# Side-chain changes in a minibinder against a PhzF family protein

The target, a bacterial phenazine biosynthesis protein of the PhzF family: MLRSGAVDPELIEQIRLGMKLGAGEILDARWVDNGPSWVALRLADRASVLRLQPDYAQLSGLKLGVVAPWDPVVDGDEAQFEVRAFVPGDGMAEDPVTGSLNAGIARWFLEEGLAPARYVVSQGTALGRKGRVSIQRLGDDIWVGGSTVTCIEGRVSL

The starting binder, 93 residues long: SLRKYVLVTLEAKGETKEVEVFANTEEEIPVEFNGILLKFEAYENKDGRVALVVEIFDDGEEVLYALFFKRVGEVAELKYGELTITVEAREEN

Predicted starting complex, target first:
């Protein structure tokens, strides 16, 4: 990872406004760089991640990840975190499964004791996808893998 | 100082291919091997380790992302189906 660490407070505020988040809703933010830089935001809960509707014009030129824990009582136990990845610009603005972001978040969370050495991420939910991404730390190495499952219950667009 | 790189060895179905991925080139190295697209990029960290990013695409879909951190001489192995990927951090002589 080329860059890791604190995000400038002015940039955090720009991101907060572009993400339409209230004061205090961004619990933490980190640069998680595997090449082009991601900024990863930690939010309080899965619902906060899933209801985001970013203003992509205000966020142009950024690569943004958002992560929050699942609550086992409310969300179940198929995954431990919900992740969304936003790349405002040409083409698709939200990625359904993002290996580079999940690897960066994994390093951040494992170093700070926010995640176990093995866990599952849910990604793509807001896009109607049931992405399950397996994270595993082996020594210093981080593995990100899994299959994407397209969720089609109650929605058949053929 | 000498340039650091990762020697990547790809093995499947009795075939072998080697790729040298130099650190800090800002170049993603695409390789097709046995119908699988792989992409490699390497960086030298401040602590002297080489970071290697490996992406694997099967039928146009990213199926695996791995991030290795290795000191010169250290080796790691990754398996995907019949494909074995061996990575070793090296320093140019």
């Amino acid at each position: 990872m080329l860059r890791s660490g604190a995000v400038d407070p002015e940039l955090i505020e720009q991101i907060r406004l572009g993400m339409k988040l209230g004061a205090g809703e961004i619990l933490d933010a980190r640069w998680v760089d595997n090449g082009p830089s991601w900024v990863a935001l930690r939010l309080a809960d899965r619902a906060s991640v899933l209801r985001l509707q970013p203003d992509y014009a205000q966020l142009s030129g950024l690569k943004l990840g958002v992560v929050a824990p699942w609550d086992p009582v409310v969300d179940g136990d198929e995954a431990q975190f919900e992740v969304r990845a936003f790349v405002p610009g040409d083409g698709m603005a939200e990625d359904p499964v993002t290996g580079s972001l999940n690897a960066g978040i994994a390093r951040w969370f494992l170093e700070e004791g926010l995640a176990p050495a093995r866990y599952v991420v849910s990604q793509g939910t807001a896009l109607g996808r049931k992405g399950r991404v397996s994270i595993q730390r082996l020594g210093d190495d981080i593995w990100v893998g899994g299959s994407t499952v397209t969720c089609i219950e109650g929605r058949v667009s053929l | 100082s000498l340039r650091k790189y990762v020697l990547v060895t790809l093995e499947a179905k009795g075939e072998t291919k080697e790729v040298e991925v130099f650190a800090n080139t800002e170049e993603e190295i695409p390789v097709e091997f046995n119908g699988i697209l792989l992409k490699f990029e390497a960086y030298e960290n401040k602590d002297g380790r080489v970071a290697l990013v490996v992406e694997i695409f099967d039928d146009g879909e990213e199926v695996l992302y791995a991030l290795f951190f290795k000191r010169v001489g250290e080796v790691a192995e990754l398996k995907y189906g019949e494909l074995t990927i061996t990575v070793e951090a090296r320093e140019e002589n």

The site combined a target strand running through I142, W143 and V144, a helix carrying G99, S100, A103 and R107, and loop residues including L2, N34 and D140. The binder's sixth strand paired with that target strand through backbone hydrogen bonds from its Y65, L67 and F69. All structures and binding effects here were computed, and none was measured. Changes always refer to binder residues.

## Step 1: E82D

Binder E82 sat in a loop without lasting target contact. Shortening it left the modelled interaction about the same. Aspartate found no partner either, although binder L67 picked up packing against target N34. The starting design remained the running best.

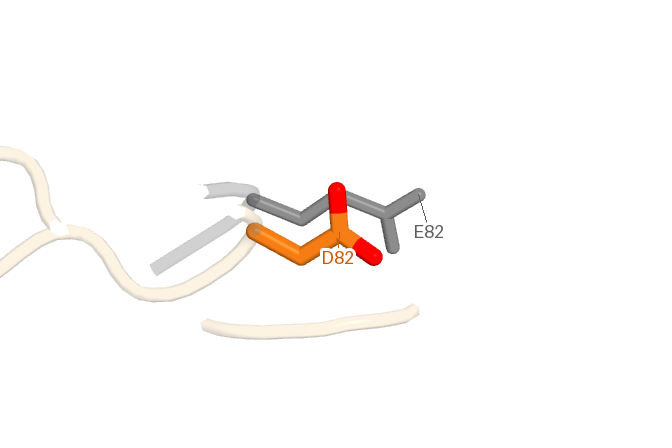
E82D, with the old side chain gray and the new one orange; target residues, blue in close-ups, are too distant to appear here. The close-ups each come from a single predicted structure, whose polar contacts are dashed; the text counts only contacts that most of the models share.

## Step 2: E61K + E77Y

Binder E61, on strand 6, had no stable contact, while E77, on strand 7, grazed target W143. The modelled interaction got weaker, and the pair was dropped. The variant could not be placed reliably, so contacts cannot explain the loss.

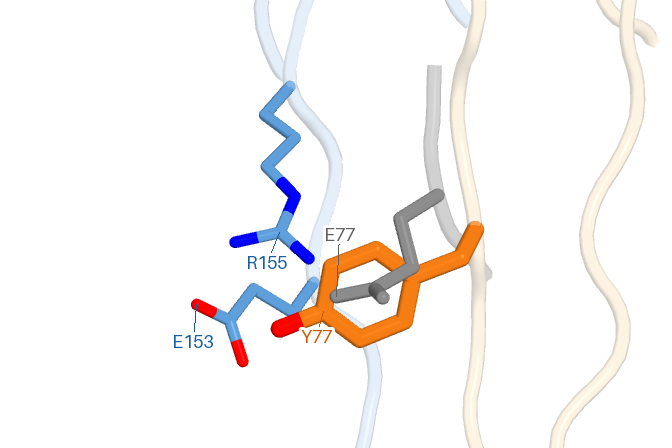
E77Y with target E153 and R155.

## Step 3: Y65H

The binder's Y65 hydrogen-bonded to target N34 and lay against G99, S100 and A103 of the target helix. Histidine weakened the modelled interaction and was discarded. No trustworthy binding geometry emerged; perhaps the smaller, more polar ring covered the helix less well.

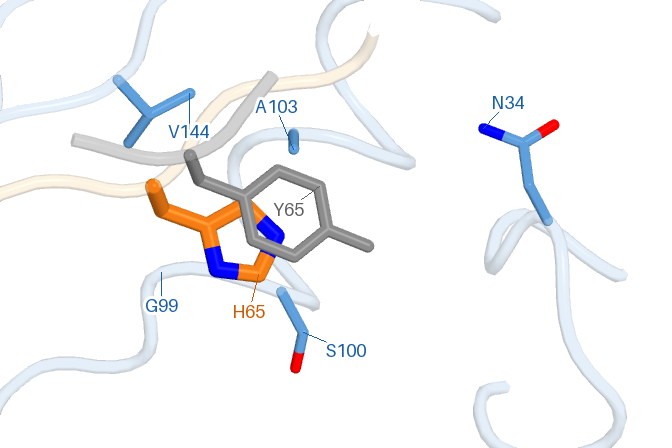
Y65H with target N34, G99, S100, A103 and V144.

## Step 4: Y65T

Threonine replaced the same helix-facing tyrosine. Again the modelled interaction was weaker, with the binder's placement uncertain, so Y65 stayed. Threonine generally suits strands, which suggests that what both replacements lacked was tyrosine's large side chain.

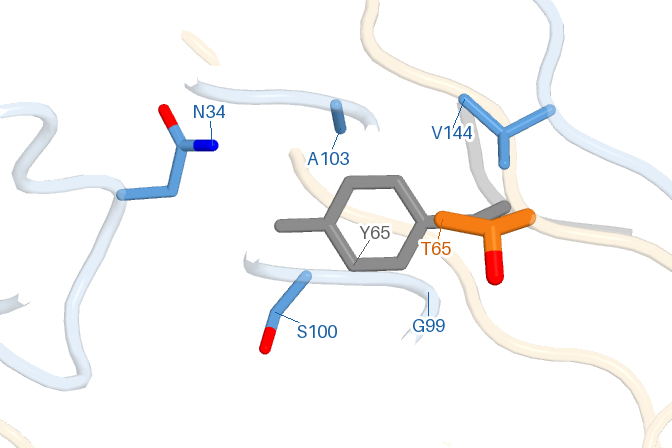
Y65T with target N34, G99, S100, A103 and V144.

## Step 5: Y43S + N45M

On binder strand 4, Y43 rested against target L2, N34 and G35 and hydrogen-bonded to N34's backbone, while N45 brushed target M1. The modelled interaction hardly changed, and neither change was kept. Serine lost the tyrosine's contacts, and methionine just reached target R107. Either those contacts mattered little or methionine compensated.

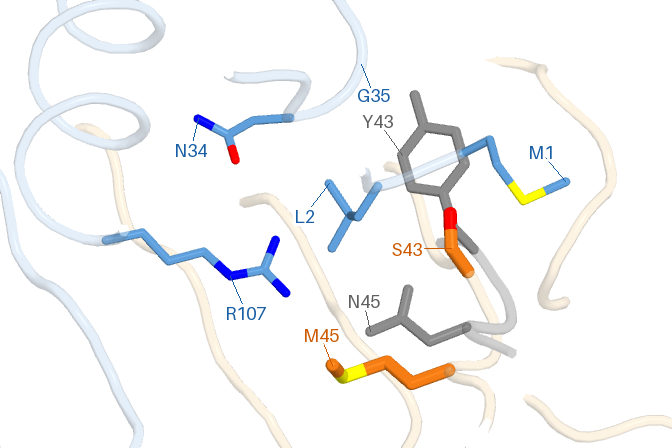
Y43S + N45M with target M1, L2, N34, G35 and R107.

## Step 6: N45L + E61Q

Binder N45 had only its glancing contact with target M1, and E61 had no regular partner. The modelled interaction got stronger, making this the running best. Leucine lightly touched target L2 and R107, while glutamine stayed unengaged. Added hydrophobic surface or the removal of a negative charge could have helped, but neither change was tested alone.

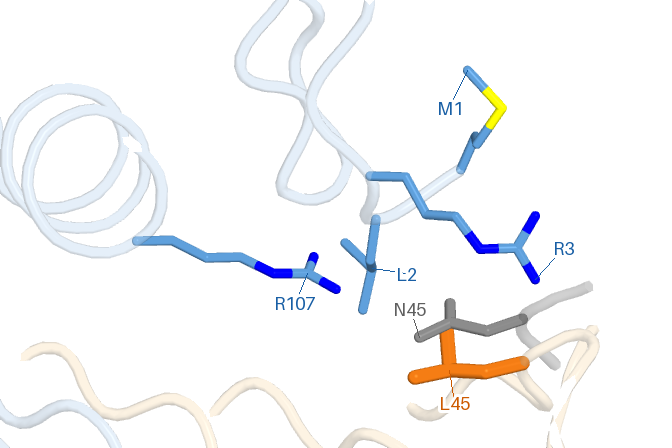
N45L with target M1, L2, R3 and R107.

## Step 7: A51L

A51, on binder strand 5, only just reached target L2. With leucine the modelled interaction became much stronger, and the change was carried forward. The longer side chain skimmed target L2, N34 and R107, and binder F69 gained packing against target I142. Leucine may have filled spare space, though such light contacts only partly explain so large a gain.

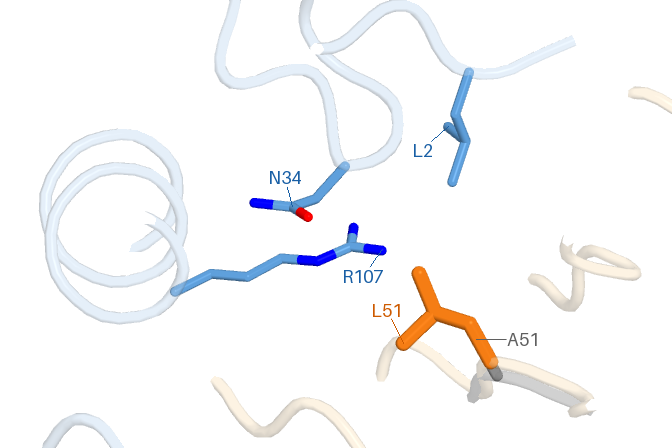
A51L with target L2, N34 and R107.

## Step 8: L67K + F69V

Binder L67 nestled against target N34, A103 and I142, and binder F69 against target R107, D140 and I142. The modelled interaction weakened sharply, so both original residues stayed. Their backbone hydrogen bonds survived, but lysine kept its packing only with target N34, and valine only with D140. Lysine also brought positive charge near target R107. Lost packing and repulsion probably outweighed the polar contacts gained elsewhere.

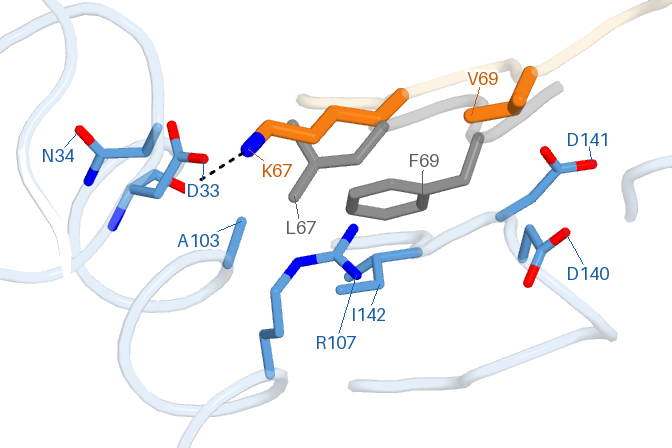
L67K + F69V with target N34, A103, R107, D140 and I142.

## Step 9: R49V + L64E

Binder R49 sat near the similarly charged target R107, and binder L64 leaned on target I152. The result was a weaker modelled interaction, and the pair was set aside. Valine made no lasting contact, while glutamate left I152 to touch and hydrogen-bond with target W143. Losing the hydrophobic contact may have cost more than easing the repulsion returned.

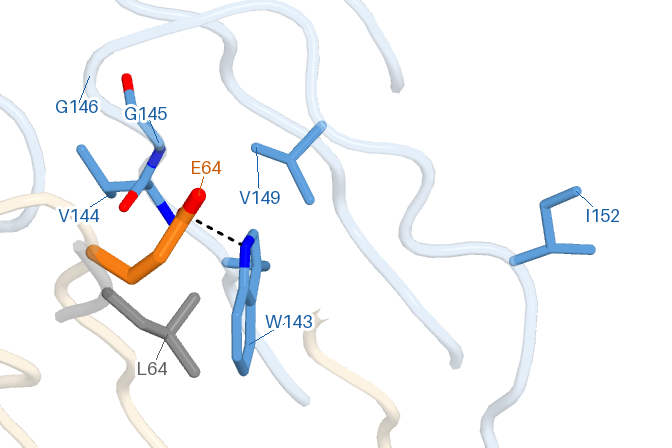
L64E with target W143, V149 and I152.

## Step 10: L64F + F68Y

In the running best, L64 met target I152 and F68 met target D141. Together the changes weakened the modelled interaction and were dropped. The new F64 lay against target W143, G146 and V149, and Y68 added target W143. Other contacts appeared too, but target I152 lost binder position 64, and target I142 lost binder F69. Those particular contacts may have been worth more than the additions.

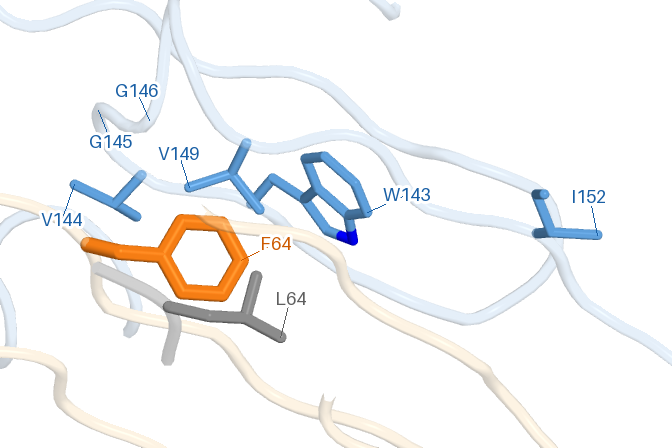
L64F with target W143, G146, V149 and I152.

## Step 11: G81Y

G81, in a binder loop, grazed target C151. The modelled interaction was essentially unchanged, so glycine stayed. Tyrosine formed no persistent contact, suggesting that its bulk had nothing to rest against.

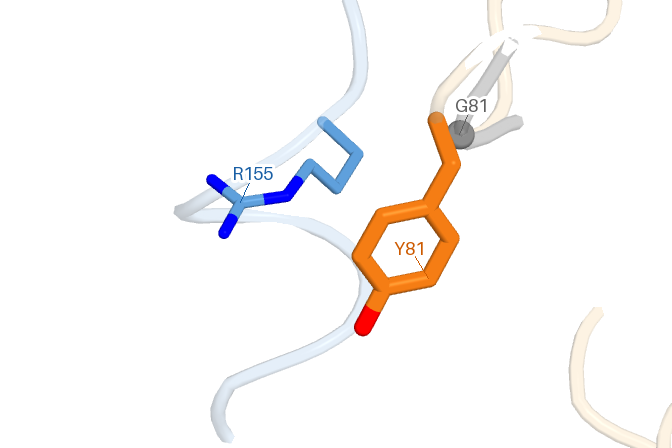
G81Y with target R155.

## Step 12: Y43F + E55D

By now binder Y43 packed only against target L2, without its original hydrogen bond, and E55 on strand 5 had no stable contact. This pair strengthened the modelled interaction and gave a new running best. Phenylalanine contacted target L2 and N34, aspartate remained unengaged, and binder E62 gained a hydrogen bond to the backbone of target G99. Shedding an unused hydroxyl may have helped, but an indirect effect of E55D is also possible.

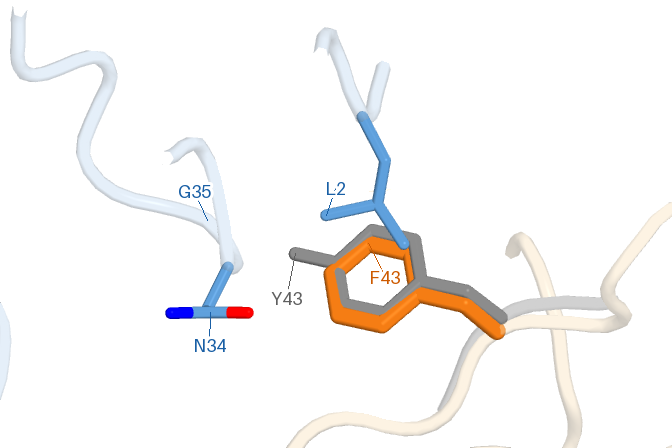
Y43F with target L2, N34 and G35.

## Step 13: L64R + E77H

Binder L64 still rested on target I152, while E77 brushed target W143 and E153. A far weaker modelled interaction ruled the pair out. Without a dependable bound structure, the cause is unclear. Every variant at either position had fared worse, though always alongside a second change.

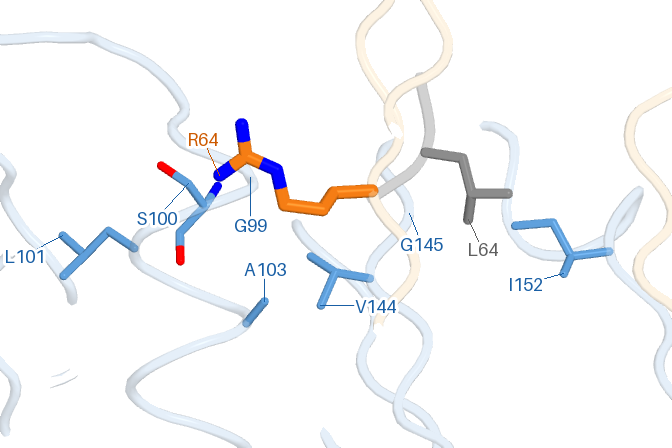
L64R laid onto the earlier design's pose, with target G99, S100, V144 and I152.

## Step 14: V63Q

Binder V63 shared a backbone hydrogen bond with target G146. The modelled interaction held roughly level, and valine was retained. Glutamine made only faint contacts with target V144, G145 and G146 in place of that bond, so this end of the strand pairing seemed tolerant.

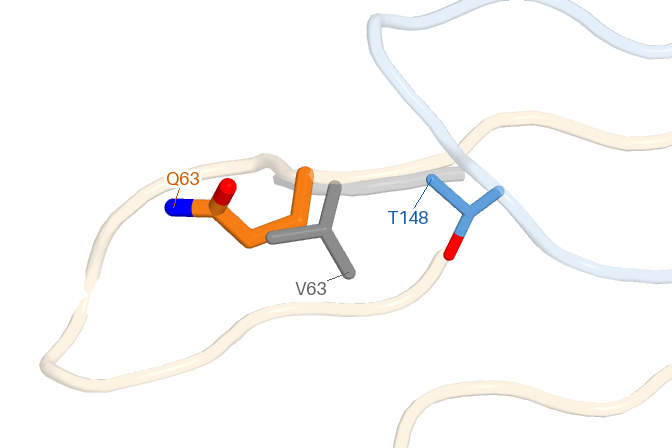
V63Q with target T148.

## Step 15: L45K + A76E

Binder L45 lightly touched target R107, and A76 on strand 7 did the same with target D141. The modelled interaction came out weaker, leaving the running best unchanged. Glutamate formed a salt bridge with target R155, but three like-charge pairings appeared: binder K45 with target R107, binder E76 with target D141, and binder K70 with target R155. Repulsion plausibly outweighed the bridge.

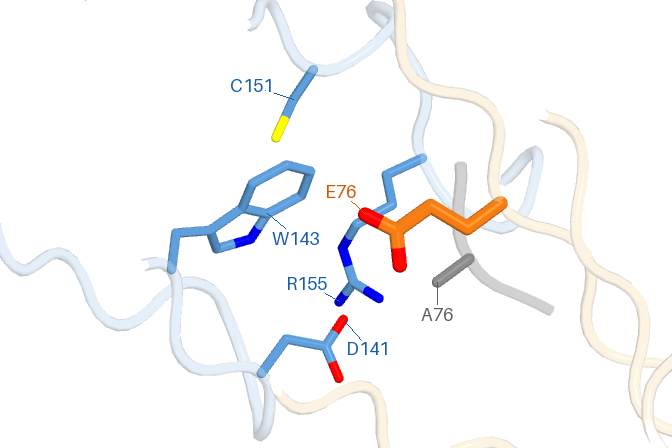
A76E with target D141, W143, C151 and R155.

## What this target wants from a binder

The best design came from step 12 and carried Y43F + N45L + A51L + E55D + E61Q. Its modelled interaction was much stronger than the starting design's, and its interface was confidently predicted.

Final sequence: SLRKYVLVTLEAKGETKEVEVFANTEEEIPVEFNGILLKFEAFELKDGRVLLVVDIFDDGQEVLYALFFKRVGEVAELKYGELTITVEAREEN

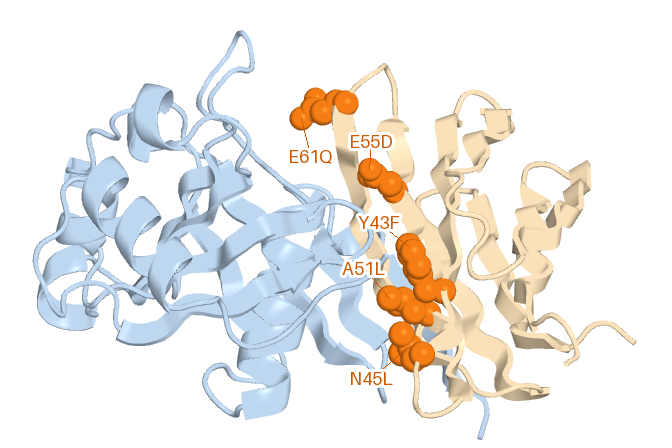
The final complex, with the target pale blue, the binder pale orange and side chains that differ from the start as orange spheres.

The predictions favor a binder strand that hydrogen-bonds along target D141 to G146 and carries large, mostly hydrophobic side chains. The clearest case is binder Y65 over the target helix, where histidine and threonine both fell short. Paired changes also support keeping binder L64 against target I152, L67 against target A103 and I142, and F69 against target R107. Binder R49 and K70 add salt bridges to target D140 and D141.

Facing target L2, N34 and R107, the predictions favor nonpolar binder residues: above all L51, whose benefit was isolated, and more tentatively L45 and F43. They argue against adding lysine near target R107, or gaining a salt bridge at the price of several like-charge neighbors. The changes tried at binder loop positions 81 and 82 offered no predicted benefit.